Mutating a minibinder against a restriction endonuclease

The target is a restriction endonuclease from Alphaproteobacteria.

Target sequence: MIDLKDAPVSALLELHGDVLAELRRRDVVRSANNPTGNYGELLFSKAFGWTLNGNSSADADAICVEGLRYQIKCRRLATSEGSRHLGFIRRLPERPFDKLAAVLLDDKFRVIRGAIIPYDVVEPRASYVDSVKAWKFILRDSVWEIPGVMNVTADLRAAEQSI

Starting minibinder: SIELLISRVNRLRYVTEYAKDAWEESGGRSPSIRRALDALRRAFAAAQAELAAQGVPDQLGDESDEESEENERIFQQLAREAAQ

All structures and changes in binding described here are computed predictions, not measurements.

The first variant is Leu60→Tyr/Glu63→Ala/Asp65→Ser. In a binder loop, Leu60 rests against target Val132 and Lys133, and Glu63 grazes target Gly87 and Phe88. Asp65, in helix 3, touches target Gly37 and hydrogen-bonds to the backbone of target Cys74. The variant scores far below the start, which remains the working design. No reliable bound structure emerges, and no single mutation can be blamed.

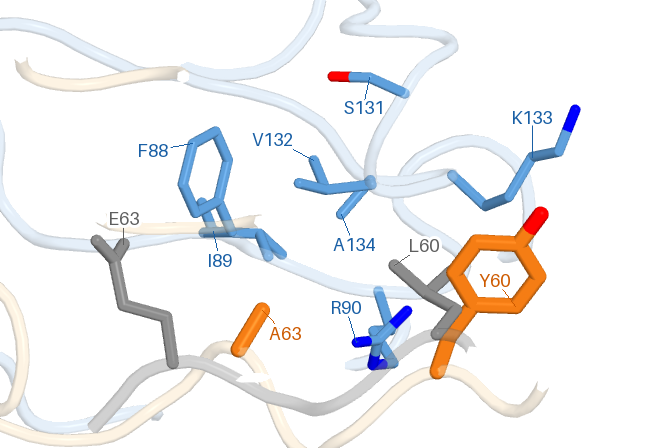
Leu60→Tyr/Glu63→Ala near target Phe88, Val132 and Lys133, with old side chains gray, new ones orange and target residues blue. In every panel, a dashed line is a polar contact in that particular model; some don't hold up in repeat predictions, and the text doesn't count them.

Asp65→Gly/Glu66→Gln replaces the same aspartate and its neighbor, which lies against target Asn34. The pair is predicted to impair binding. Gly65 makes no lasting contact, Gln66 only brushes Asn34, and binder Glu69 loses its salt bridge to target Arg76. Removing two acids probably suits this basic surface poorly, and glycine may also loosen the helix.

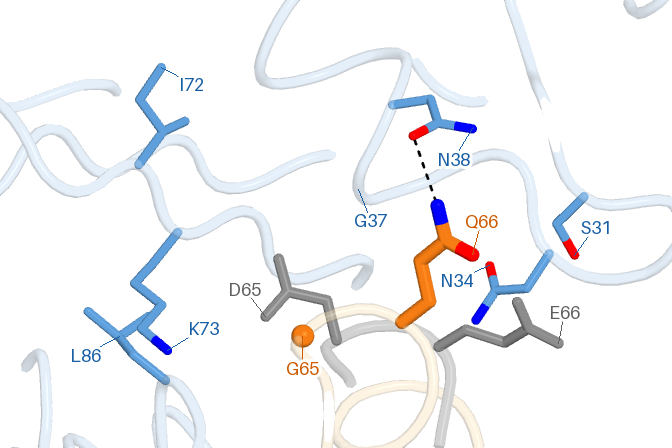
Asp65→Gly/Glu66→Gln near target Asn34, Gly37 and Lys73.

Glu72→Tyr alters a helix 3 residue that forms a salt bridge with target Arg75 and a hydrogen bond with target Ser83. It scores far below the working design. The binder cannot be placed with confidence, perhaps because a bulky, neutral ring fits badly between these polar partners.

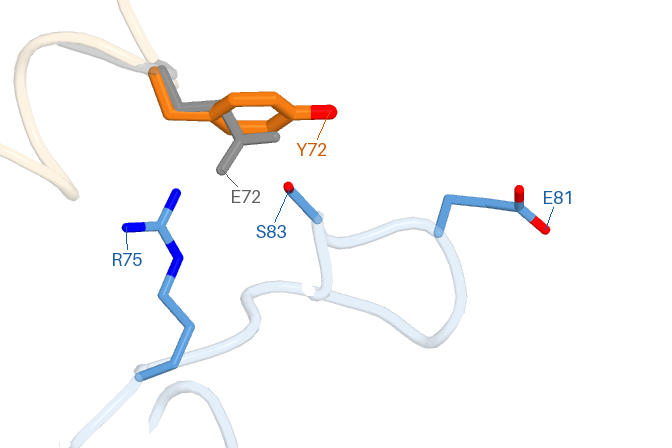
Glu72→Tyr superimposed on the earlier pose, beside target Arg75, Glu81 and Ser83.

Glu66→Leu changes only the glutamate lying against target Asn34, and is predicted to impair binding severely. Leucine finds no stable partner, the binder shifts, and its Asp65 and Glu72 lose their hydrogen bonds to the target. The glutamate may help hold helix 3 in position.

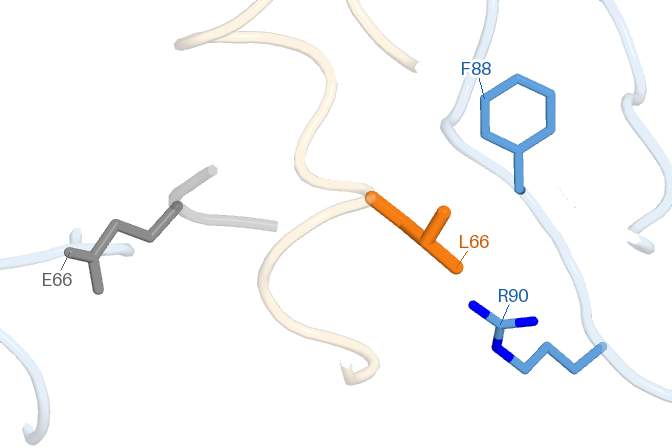
Glu66→Leu, with the old binder superimposed on the new pose and target Phe88 and Arg90 shown.

Glu63→Asp shortens the loop residue that grazes target Gly87 and Phe88. Predicted binding is essentially unchanged, and the mutation is not kept. Asp63 settles against Phe88, while binder Tyr18 replaces binder Ser68 in hydrogen-bonding to target Arg75. The bond to target Ser83 disappears, so gains and losses may cancel.

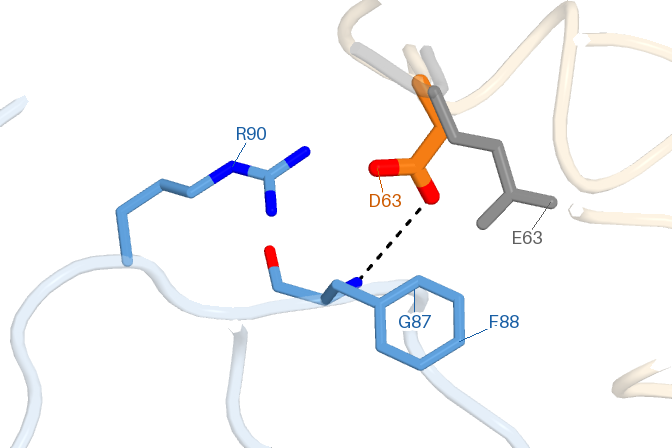
Glu63→Asp beside target Gly87, Phe88 and Arg90.

Leu60→Ile/Glu72→Asp reshapes the loop contact with target Val132 and Lys133 and shortens the acid facing target Arg75 and Ser83. The variant scores above the start and becomes the working design. Ile60 keeps both partners, and Asp72 retains the salt bridge while bonding to the Ser83 backbone. Binder Arg13 and Gly61 gain hydrogen bonds to target Ser131 and Arg90, respectively. Similar chemistry in a different shape seems to seat the binder better, though the two contributions cannot be separated.

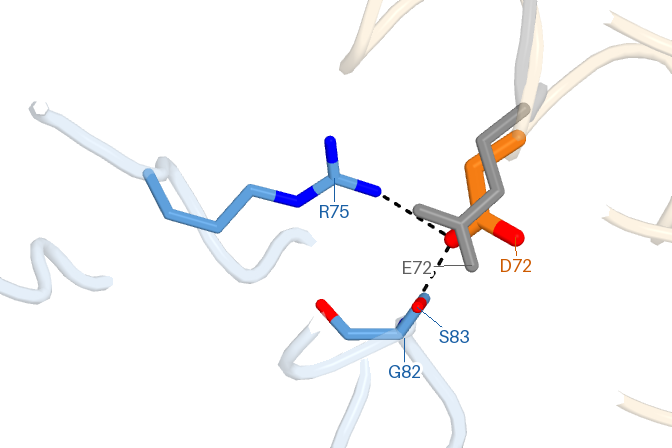
Glu72→Asp beside target Arg75, Gly82 and Ser83.

Tyr18→Leu/Asp72→Phe replaces a helix 1 ring touching target Ser83 and His85, along with the aspartate paired with target Arg75. It scores far below the working design and yields no dependable complex. This echoes the earlier aromatic substitution at position 72, although Leu18 could also be responsible.

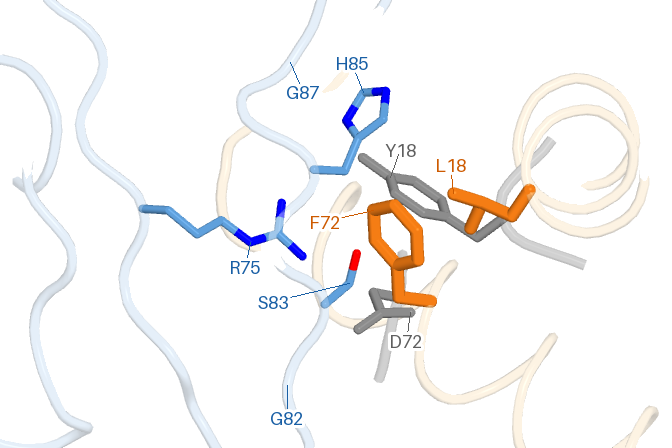
Tyr18→Leu/Asp72→Phe near target Arg75, Ser83 and His85.

Next comes Arg13→Lys/Glu25→Leu/Glu66→Gln. In helix 1, Arg13 contacts target Val132 and the Ser131 backbone, and Glu25 pairs with target Arg140. Glu66 now skims target Asn34 and Pro35. Together the mutations are predicted to impair binding greatly. Lys13 keeps only the Val132 contact, while Leu25 and Gln66 have no steady partners. The lost salt bridge is one plausible cause among several.

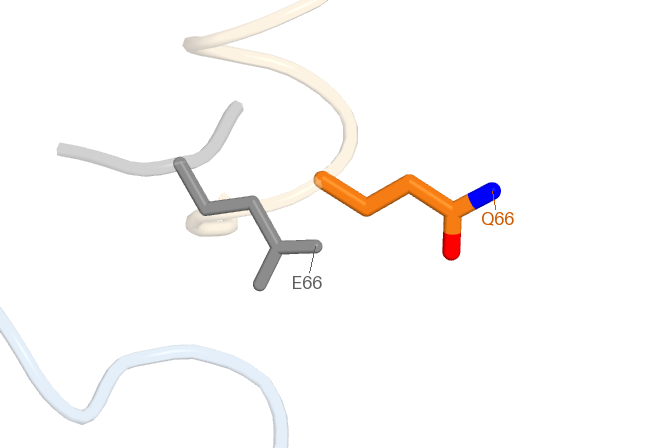
Glu66→Gln, with the old binder superimposed on the new pose.

Glu66→Ile alters just that light contact with target Asn34 and Pro35. The variant falls far below the working design. Ile66 does not engage the target, and the binder moves, separating its Glu25 from target Arg140. As with leucine, a hydrophobic residue here appears to disturb the whole pose, so a residue can matter more than its direct contacts suggest.

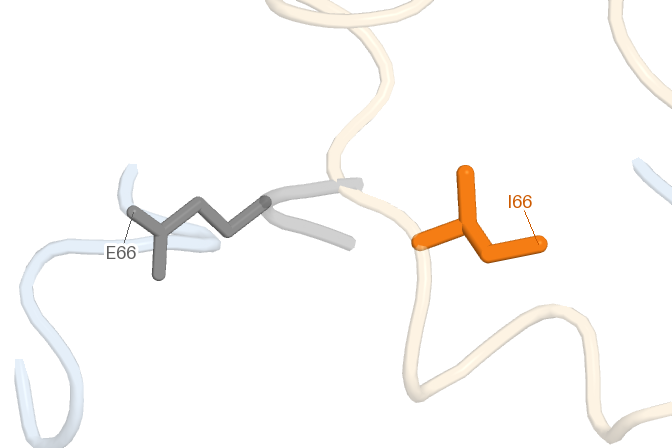
Glu66→Ile, with the old binder overlaid on the new pose.

Arg13→His/Asp65→Thr changes two residues that hydrogen-bond to the target backbone, at Ser131 and Cys74 respectively. It is predicted to impair binding sharply. His13 still bonds to Ser131, but Thr65 merely grazes target Asn34 and Thr36, and binder Tyr14 loses its bond to target Arg90. Every variant lacking Asp65 has fared worse, which suggests that its charge matters, although none changes it alone.

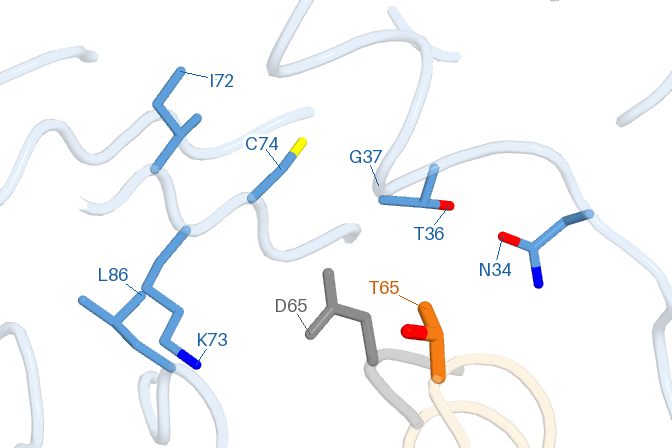
Asp65→Thr near target Asn34, Thr36, Lys73 and Cys74.

Asp21→Tyr replaces a helix 1 acid that forms a salt bridge with target Lys136. The mutation is predicted to improve binding and joins the working design. Tyr21 lies against target His85 and Ile138, while binder Glu24 takes over the pairing with Lys136. The ring probably adds buried surface at little cost because a neighbor supplies the missing charge.

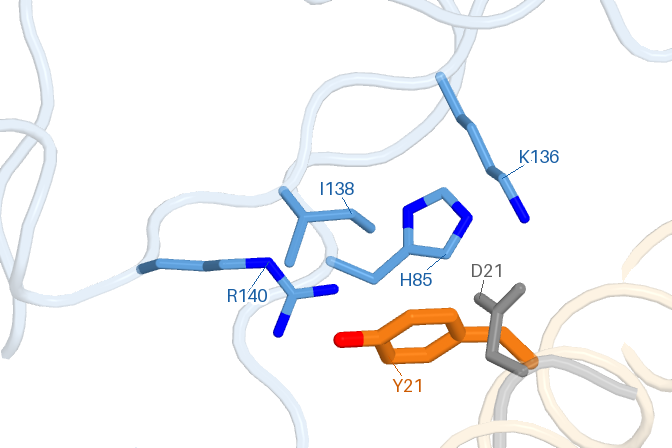
Asp21→Tyr among target His85, Lys136, Ile138 and Arg140.

Tyr14→Ile exchanges a helix 1 ring that rests on target Phe88 and Val132. It scores far below the working design. Ile14 keeps Phe88 but loses Val132, suggesting that the shorter, branched side chain cannot span this hydrophobic patch.

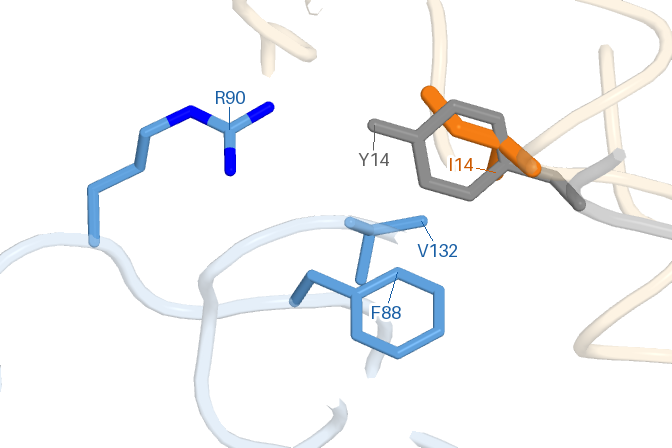
Tyr14→Ile beside target Phe88, Arg90 and Val132.

One helical turn along, Tyr18→Leu now appears alone, at a residue touching target His85, Gly87 and Phe88. It is predicted to impair binding strongly. Of those partners, Leu18 retains only His85. A broad aromatic face probably covers this surface in a way leucine cannot.

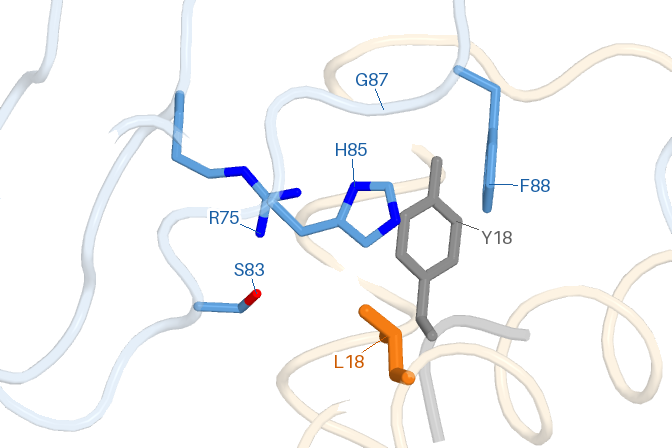
Tyr18→Leu beside target His85, Gly87 and Phe88.

Gln59→Glu/Glu69→Met/Asp72→Asn spans the loop and helix 3. Gln59 has no regular partner, Glu69 touches target Thr36 and Arg75 and hydrogen-bonds to target Asn34 and Arg76, and Asp72 now bonds only to target Ser83. The variant scores above the working design and replaces it. Glu59 remains free, Met69 lies along Thr36 and Arg75, and Asn72 bonds to the backbone of target Glu81 and Gly82. Binder Asp65 gains a salt bridge to Arg75, which may make the acids at 69 and 72 dispensable. The credit belongs to the three mutations as a set.

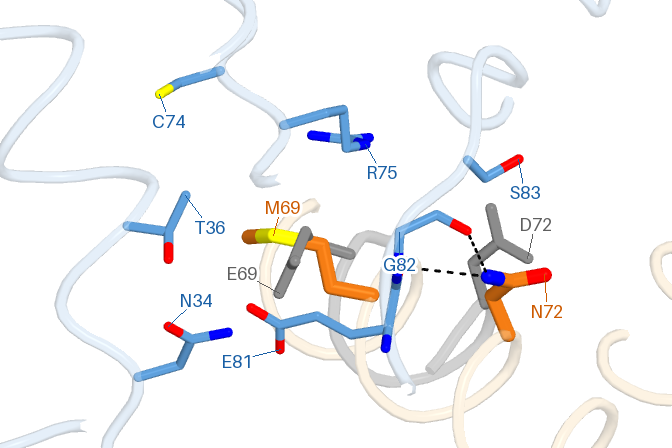
Glu69→Met/Asp72→Asn near target Thr36, Arg75, Glu81 and Gly82.

Tyr14→Arg/Tyr18→Phe/Glu63→Asp changes three residues around target Phe88. Tyr14 also touches target Val132 and bonds to target Arg90, Tyr18 meets target His85, and Glu63 brushes Arg90. The variant scores far below the working design, and its bound position is uncertain. Repulsion between Arg14 and target Arg90 is conceivable, but there are no reliable contacts to explain the result.

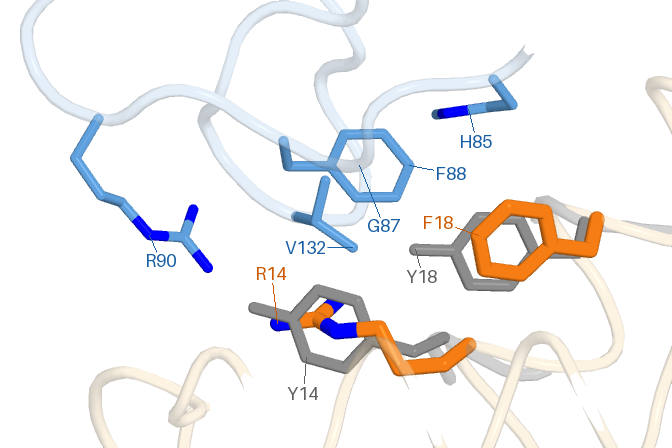
Tyr14→Arg/Tyr18→Phe superimposed on the earlier pose, near target His85, Phe88, Arg90 and Val132.

The best design therefore carries Asp21→Tyr/Gln59→Glu/Leu60→Ile/Glu69→Met/Glu72→Asn. It scores far above the start, and its interface is predicted with confidence.

Final sequence: SIELLISRVNRLRYVTEYAKYAWEESGGRSPSIRRALDALRRAFAAAQAELAAQGVPDEIGDESDEESMENNRIFQQLAREAAQ

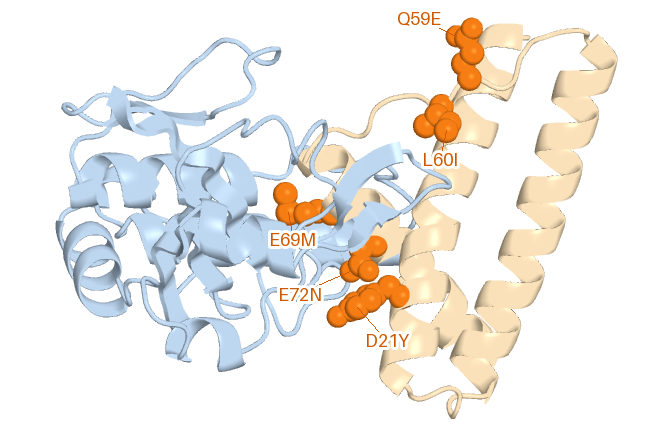
The final complex, with the target pale blue, the binder pale orange and side chains that differ from the start as orange spheres.

Against this target, the predictions favor an aromatic face on helix 1, with Tyr14, Tyr18 and Tyr21 covering target Val132, Phe88, His85 and Ile138, supported by an aliphatic residue at loop position 60. They also favor acids that meet the target's basic side chains: binder Glu24 with Lys136, Glu25 with Arg140, Asp62 with Arg90, and Asp65 with Lys73 and Arg75. Helix 3 does best with glutamate at 66 and a short polar residue at 72 that can bond to the target backbone, and it accommodates methionine at 69. The changes to avoid are aliphatic replacements for the rings at 14 and 18, hydrophobic residues at 66, aromatic residues at 72 and, less certainly, loss of the acid at 65.